# Reviewing a nanobody against an ASCH domain-containing protein

One loop aspartate stands out on this ASCH domain-containing protein from Planctomycetales: both CDR1 and CDR2 of the starting nanobody converge on it.

Target sequence: MSRSSNGSITLHPSPARVAGKTGSSEGAAGMLLFKKKFLPAIRAGDKTQTIRLWKWRMMRAGQRSYIPGAGYIRIDGVQEVAIDDLTDADALPDGFATAAALQAELQDIYGEKVAAGYKAFRVTFHLATEGDSTAKSSRGE

Starting nanobody: DVQLVESGGGLVQPGGSLRLSCAASESLESINFMAWYRQGPGEQRELVAVINRRGRAGYADSVKGRFTISRDNAKNMVYLLMSNLRPEDTAVYYCNRLNREPWGQGTQVTVSS

Co-folded model of the target and the binder:
């Protein structure tokens, strides 16, 4: 049986280290950890979303972050969601075929953390090379 | 930035159909997910449908079975075929790269009861 949890289960204390007013510092504490099984999809651009359970929002749109094993990303949005209201449209960018499959991955953590006051956040992101101008190398100008 | 221009909205009767179009200013081949959102008066934008570059699609529960998202990467177009329209489908519809700037102006769909 594969692990049933979303790769975002790996809890982090890290984003607080880069707090500052914008929270946009990259590198030092802005990592997102994923199970190895999700990394190929992230590298291919087939997974651009993760559901994280936090007591407070820990990331913001526009922030740069790093995924070990996949590279640098930009956070496109962070939206509080109700896991029970997720749809198949929500699930596809997370790398799941259906809302039910995504909800099953979240179930082990969801119940315990909701009782402890955690909220679910949809974090959308893209690899730094998607849609960006490539080559920050010299451009001859 | 990829500019996105929505079109094809209009006034239709309940039960009617519309096909929305989204023209992208650059190639969609490097863009995995394209999506349609909608926003009713005083509401937040709602994700309606999403499609990946291989054509796999996902839908909000409220539109599943009635709406079909598709894309033509060669023409840089994304479509939303809407069937069996209901008054609650009335909204401004937006094409987007999964909640990324910039947003287009959208196209108004009005379903009169």
């Amino acid at each position: 049986m594969s692990r049933s949890s979303n790769g975002s289960i790996t809890l982090h204390p890290s984003p607080a280290r880069v707090a500052g007013k914008t929270g946009s510092s990259e590198g030092a504490a802005g990592m997102l950890l994923f199970k190895k099984k999700f990394l190929p999809a992230i590298r291919a651009g087939d997974k651009t979303q993760t559901i994280r359970l936090w007591k407070w929002r820990m990331m913001r749109a526009g922030q740069r972050s790093y995924i070990p094993g996949a590279g640098y990303i930009r956070i496109d949005g962070v939206q509080e969601v109700a896991i029970d209201d997720l749809t198949d449209a929500d699930a596809l960018p997370d790398g799941f075929a259906t809302a039910a499959a995504l909800q099953a991955e979240l179930q082990d953590i969801y119940g315990e953390k909701v009782a402890a006051g955690y909220k679910a956040f949809r974090v959308t992101f893209h690899l730094a090379t998607e849609g960006d101008s490539t080559a920050k190398s010299s451009r001859g100008e | 930035d990829v500019q996105l221009v929505e079109s094809g909205g209009g006034l239709v009767q309940p039960g009617g159909s519309l096909r929305l179009s989204c023209a992208a200013s650059e190639s969609l081949e490097s863009i995995n997910f394209m999506a349609w959102y909608r926003q009713g008066p005083g509401e937040q934008r709602e994700l309606v449908a999403v499609i990946n570059r291989r054509g796999r699609a996902g839908y909000a529960d409220s539109v599943k079975g009635r709406f079909t998202i598709s894309r033509d990467n060669a023409k840089n177009m994304v479509y939303l075929l809407m069937s069996n329209l209901r008054p609650e489908d009335t909204a401004v519809y937006y094409c987007n790269r999964l909640n990324r700037e910039p947003w287009g102006q959208g196209t108004q769909v009005t379903v009169s009861s």

That aspartate is target D46. Numbering is sequential along each chain and follows no antibody scheme. All structures are predicted, and each outcome comes from comparing computed interfaces, with nothing measured. Every mutation is in the binder, made on the best design so far, the current lead.

## Trial 1: L98I+R100K

In CDR3, L98 rests against target P93, while R100 contacts target D76 and H126 and pairs with E130. Relative to the starting design, these mutations are predicted to strongly disfavor complex formation. No reliable pose emerges, so contacts cannot explain why such conservative changes cost so much.

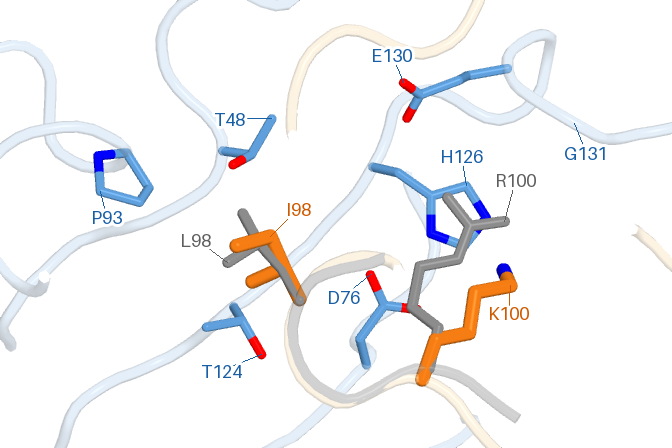
L98I+R100K near target D76, P93 and H126, with old side chains gray, new ones orange and target residues blue. The close-ups each come from a single predicted structure, whose polar contacts are dashed; the text follows the consensus of the predictions, so the two can differ.

## Trial 2: V50L

V50 in CDR2 sits against a helical patch of target A89, L92 and P93. With leucine in place, the nanobody is expected to bind far worse. It cannot be placed with confidence; perhaps the patch leaves no room for a longer side chain.

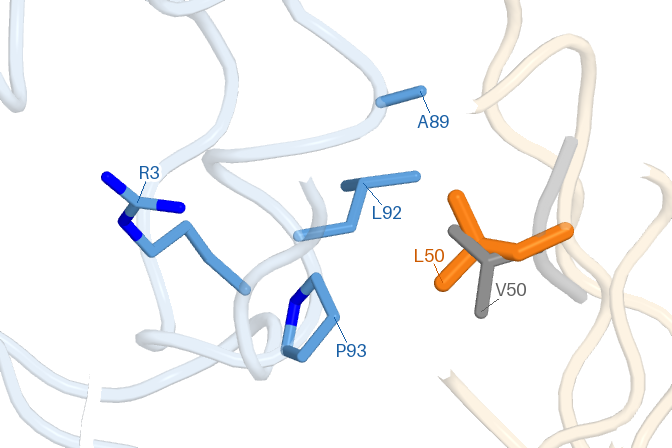
V50L beside target A89, L92 and P93.

## Trial 3: F33Q+R56K

F33 in CDR1 covers target D46, T48, L92 and P93, and R56 in CDR2 touches target L92 and A97. The variant's modelled grip is tighter, and it becomes the current lead.

Q33 hydrogen-bonds to T48 and the D46 backbone while still touching P93, and K56 keeps L92. Binder N32 gains a bond to the target A44 backbone, and R100 loses its salt bridge. Glutamine probably suits this partly polar surface better, though neither mutation is tested alone.

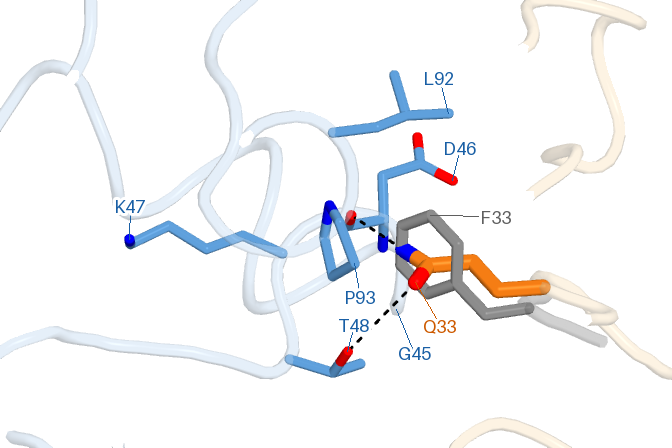
F33Q among target D46, T48, L92 and P93.

## Trial 4: L98S

Binder L98 makes a nonpolar contact with target P93. Against the current lead, serine seems to disfavor the predicted complex. S98 only grazes target T48, and probably offers too little to replace the lost packing.

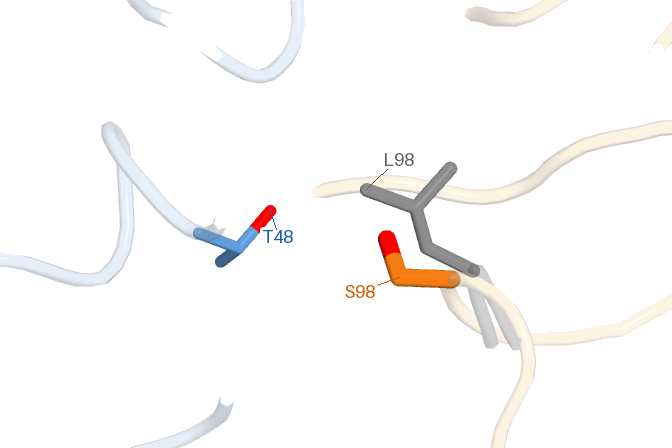
L98S beside target T48.

## Trial 5: R54H

R54 in CDR2 forms a salt bridge with target D46. With histidine there, the nanobody is predicted to bind better, and the mutation is kept. H54 hydrogen-bonds to D46. Since binder R53 already pairs with that aspartate, a compact donor may serve better than a second flexible cation.

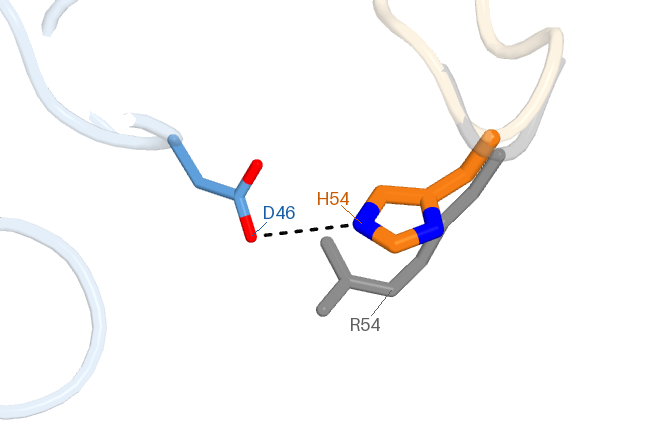
R54H beside target D46.

## Trial 6: N32G+R100S

N32 in CDR1 lies against target G45 and bonds to its backbone; binder R100 touches target D76 and H126. This variant's computed grip is far looser. G32 has no stable contact and S100 merely brushes D76, suggesting that shortening both side chains removes two separate supports.

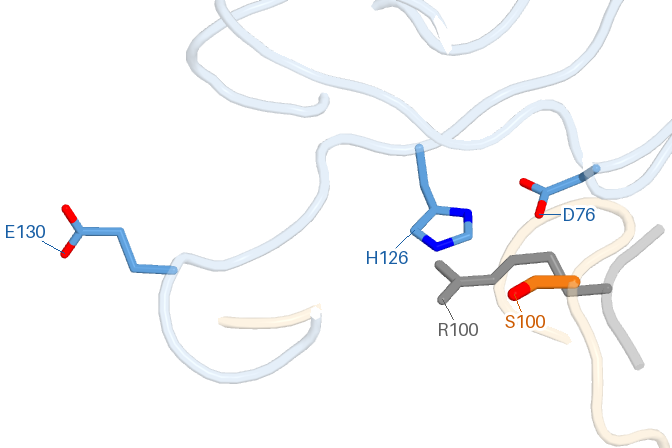
R100S near target D76, H126 and E130.

## Trial 7: A57T+N99F

A57 in CDR2 skims target L92, and N99 in CDR3 skims target D76, G77 and T124. The pair leaves predicted complex formation about unchanged and is not carried forward. T57 remains marginal, while F99 leans on target Q79 without evident net benefit.

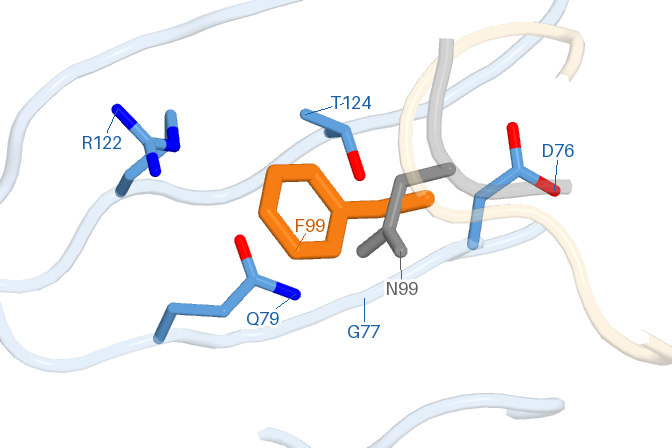
N99F near target Q79, R122 and T124.

## Trial 8: N32G+R100K

Binder N32, bonded to target G45, again becomes glycine, while lysine replaces R100 beside target D76 and H126. With both in place, the nanobody is expected to bind worse.

G32 loses contact, and binder Q33 loses its bond to the target D46 backbone. K100 forms a salt bridge with D76, which may explain why the loss is smaller than with serine.

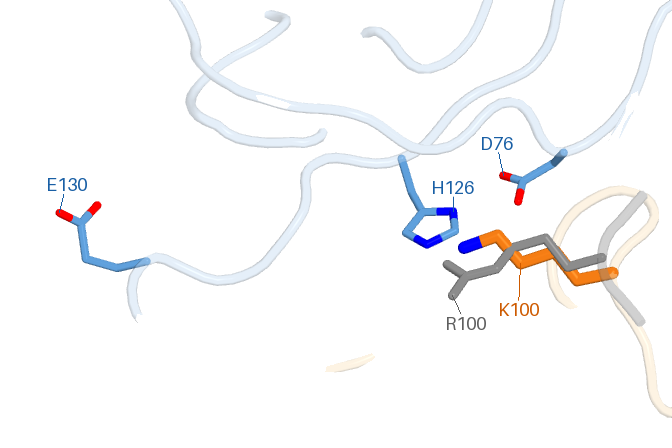
R100K near target D76, H126 and E130.

## Trial 9: V50T

Threonine puts a hydroxyl where binder V50 meets target A89, L92 and P93. The predicted grip is much looser. T50 bonds to the A89 backbone and keeps P93, but no longer packs against A89 or L92. Taken with V50L, this suggests that both size and nonpolar character matter here.

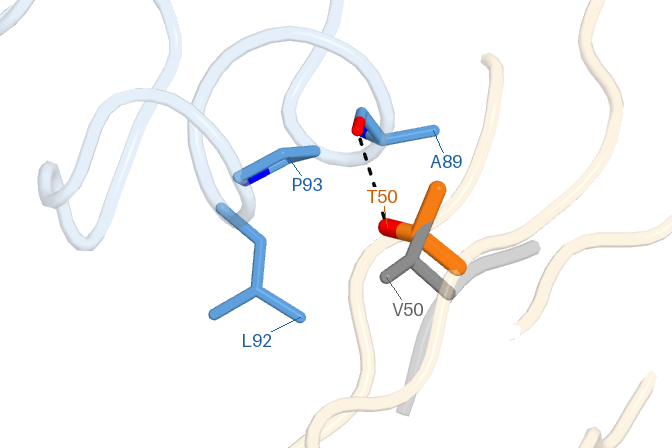
V50T beside target A89, L92 and P93.

## Trial 10: R100N

Binder R100 spans target D76 and H126. Relative to the current lead, asparagine is predicted to disfavor complex formation. N100 keeps only D76. Binder Q33 gains packing against target T48 and binder L98 a backbone hydrogen bond to target T124, but these apparently do not repay the lost reach and charge.

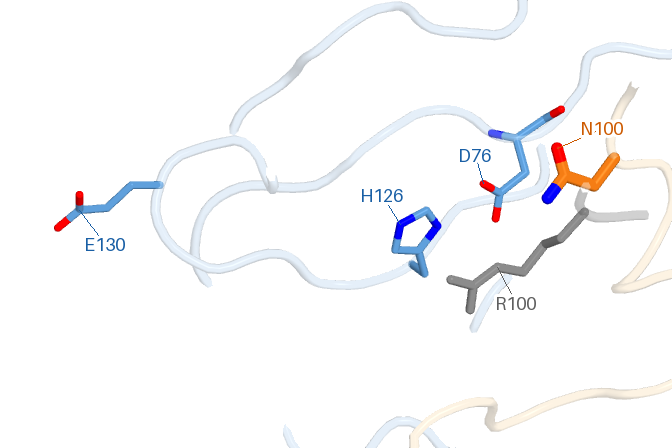
R100N near target D76, H126 and E130.

## Trial 11: L98D+N99Y

Binder L98 touches target P93, while N99 hardly reaches target D76, G77 and T124. With both mutations, the nanobody is predicted to bind better, and this variant becomes the current lead.

D98 hydrogen-bonds to target T48 and lies against T124, with a backbone hydrogen bond there too, despite sitting near the like-charged D76. Y99 rests on target Q79 and R122 and hydrogen-bonds to the latter. Binder Q33 also gains packing against T48. CDR3 plausibly benefits from engaging the target's polar strands, though the credit cannot be divided.

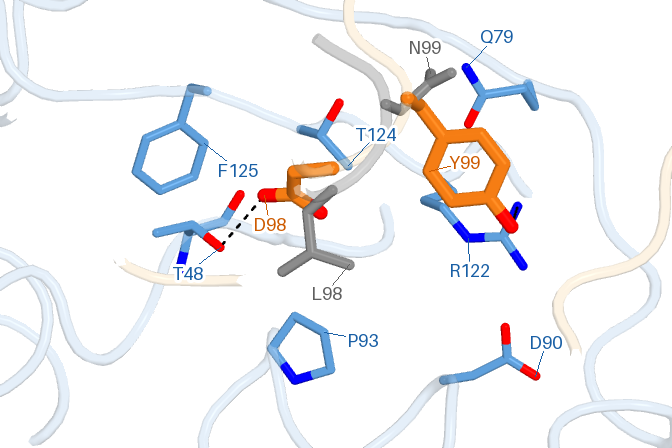
L98D+N99Y among target T48, Q79, R122 and T124.

## Trial 12: Q33K+R97T

Binder Q33 bonds to target D46 and T48, whereas R97 in CDR3 has no consistent target contact. The variant's computed grip is far looser. Without a trustworthy pose, the cause stays open: lysine cannot accept hydrogen bonds as glutamine does, and R97 might support the loop's shape.

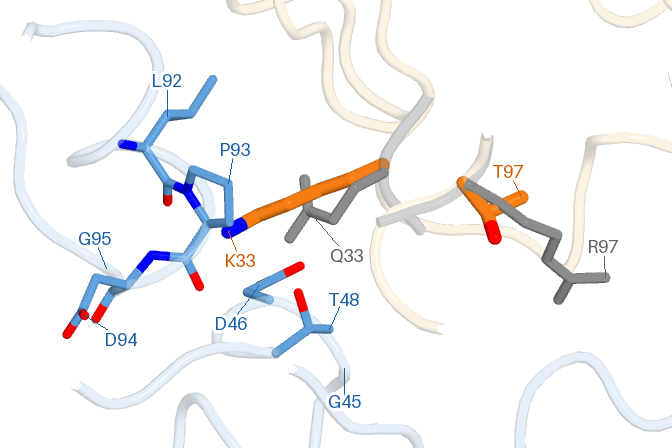
Q33K+R97T with target D46, T48 and P93.

## Trial 13: D98S+Y99N

Binder D98 engages target T48 and T124, and Y99 engages target Q79 and R122. Replacing both is predicted to strongly disfavor the complex. S98 and N99 make only glancing contacts, and binder Q33 loses its T48 packing, supporting the view that the original pair anchors CDR3.

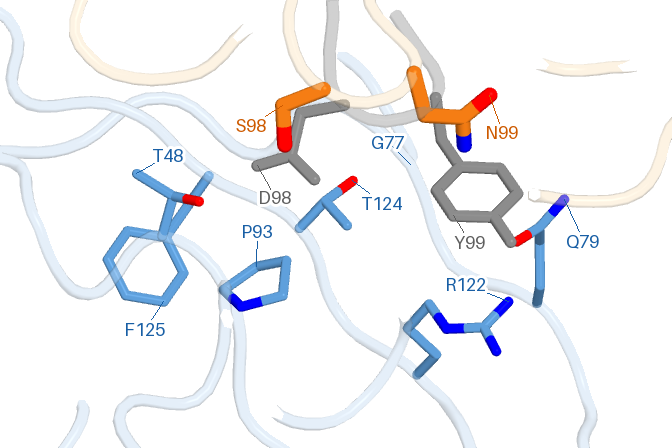
D98S+Y99N among target T48, Q79, R122 and T124.

## Trial 14: G58D+Y99L

G58 in CDR2 grazes target D88, A89 and L92; binder Y99 lies on target Q79 and R122. With these mutations, the nanobody is expected to bind far worse. The pose is too uncertain to read. Repulsion from D88 and loss of the tyrosine's contacts are both possible causes.

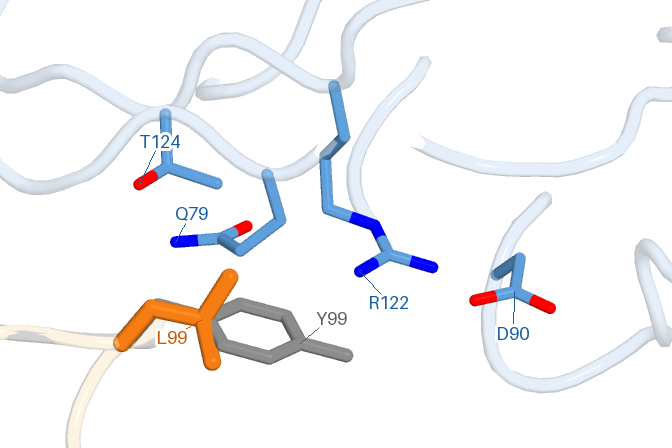
Y99L near target Q79, R122 and T124.

## Trial 15: N32Y

Binder N32 hydrogen-bonds to the backbone of target G45. The tyrosine variant's modelled grip is looser. Y32 touches target G45 and E130 but lacks that bond.

Binder R97 gains a salt bridge to E130, yet D98 comes near the same acid. Binder R53 also loses its bridge to target D46, and Y99 lets go of target R122. The bulky ring may disturb the wider interface.

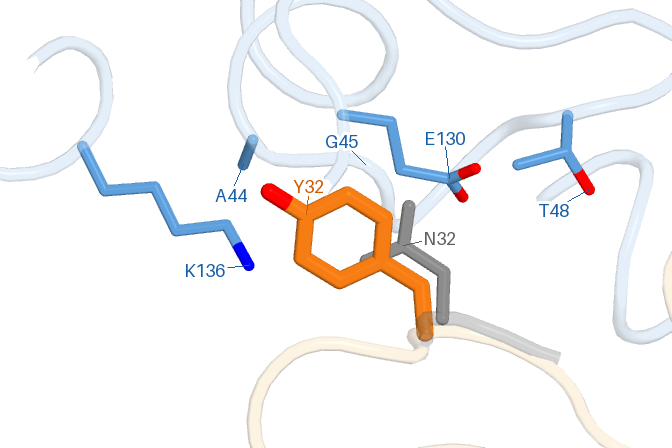
N32Y near target A44, G45 and E130.

## Trial 16: Y59W+Y99F

Y59 in CDR2 bonds backbone to backbone with target A89, and binder Y99 bonds to target R122. Relative to the current lead, the pair seems to disfavor the computed complex.

The pose shifts: W59 adds a backbone bond to target D88, and F99 moves onto target P93 and T124. Binder D98 loses its bond to target T48, Q33 its packing there, and V50 its P93 contact. Either mutation could drive the movement.

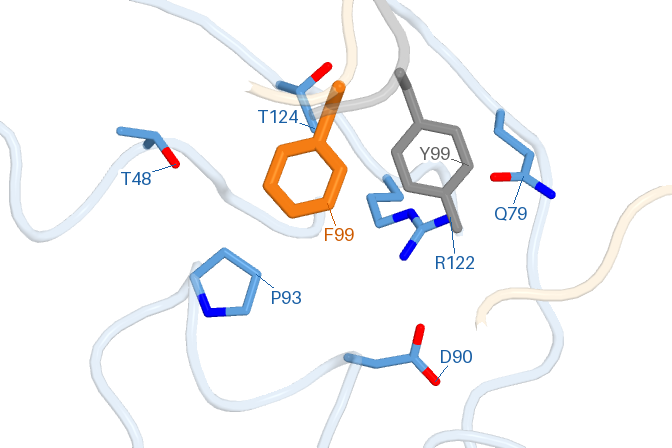
Y99F among target Q79, P93, R122 and T124.

## Trial 17: A57P+Y99F

Binder A57 lightly touches target L92, while Y99 holds target Q79 and R122. With both replaced, the nanobody is predicted to bind worse.

P57 stays peripheral, and F99 again settles on target P93 and T124. Binder N32 and D98 lose their bonds to target G45 and T48, although D98 escapes target D76. The repeated move suggests that the tyrosine hydroxyl positions the ring, but Y99F is never tested alone.

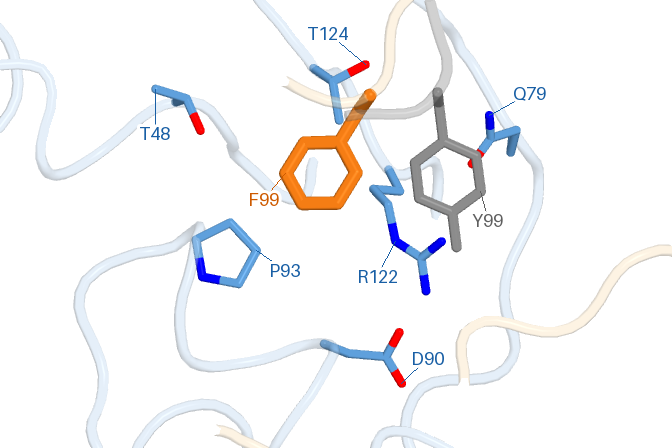
Y99F near target Q79, P93, R122 and T124.

## Trial 18: Y99D

Binder Y99 lays its ring against target Q79 and R122. The aspartate variant's predicted grip is far looser. D99 forms a salt bridge with R122, but the packing disappears, and binder D98 loses its backbone bond to target T124 as well as its closeness to D76. Charge pairing apparently cannot replace the ring.

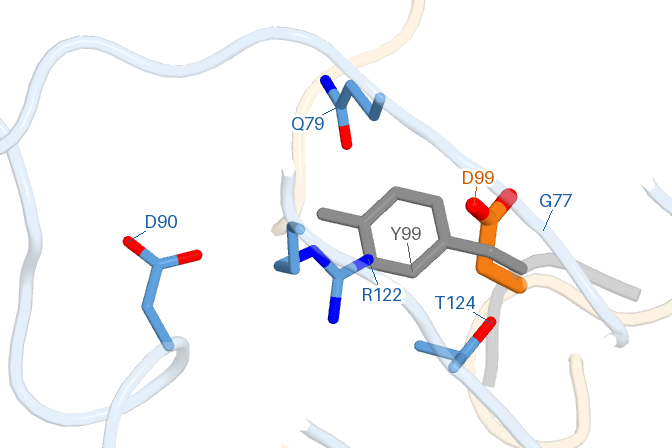
Y99D near target Q79, R122 and T124.

## What this target wants from a binder

The best design overall comes from trial 11 and carries F33Q+R54H+R56K+L98D+N99Y. It is predicted to bind far better than the start, with a confidently modelled interface.

Final nanobody: DVQLVESGGGLVQPGGSLRLSCAASESLESINQMAWYRQGPGEQRELVAVINRHGKAGYADSVKGRFTISRDNAKNMVYLLMSNLRPEDTAVYYCNRDYREPWGQGTQVTVSS

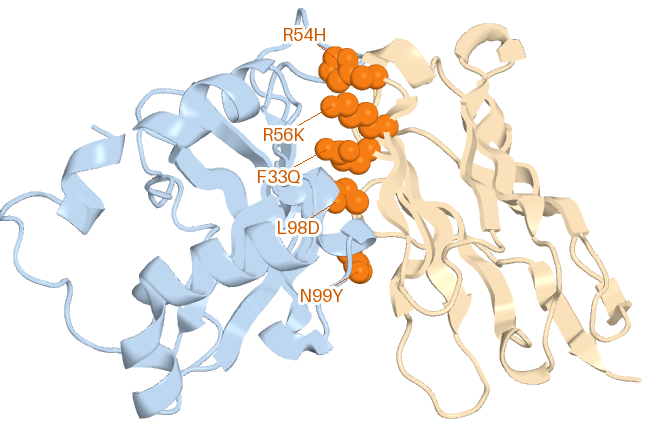
The final complex, with the target pale blue, the binder pale orange and side chains that differ from the start as orange spheres.

Around target G45, D46 and T48, the predictions favor hydrogen-bonding side chains: binder N32, Q33 and H54, beside the R53 salt bridge. The target's A89, L92 and P93 patch favors small, nonpolar V50. Nearby, binder L47 and the Y59 backbone meet A89, and K64 pairs with target D88; L47, R53 and K64 remain untested.

Along the target's strands, the predictions favor binder D98 together with Y99, whose ring and hydroxyl suit target Q79 and R122, and a long cation, R100, across target D76 and H126. They argue against leucine or threonine at binder position 50, a bulky ring at 32, serine at 98, short neutral side chains at 100, and trading the tyrosine at 99 for a salt bridge.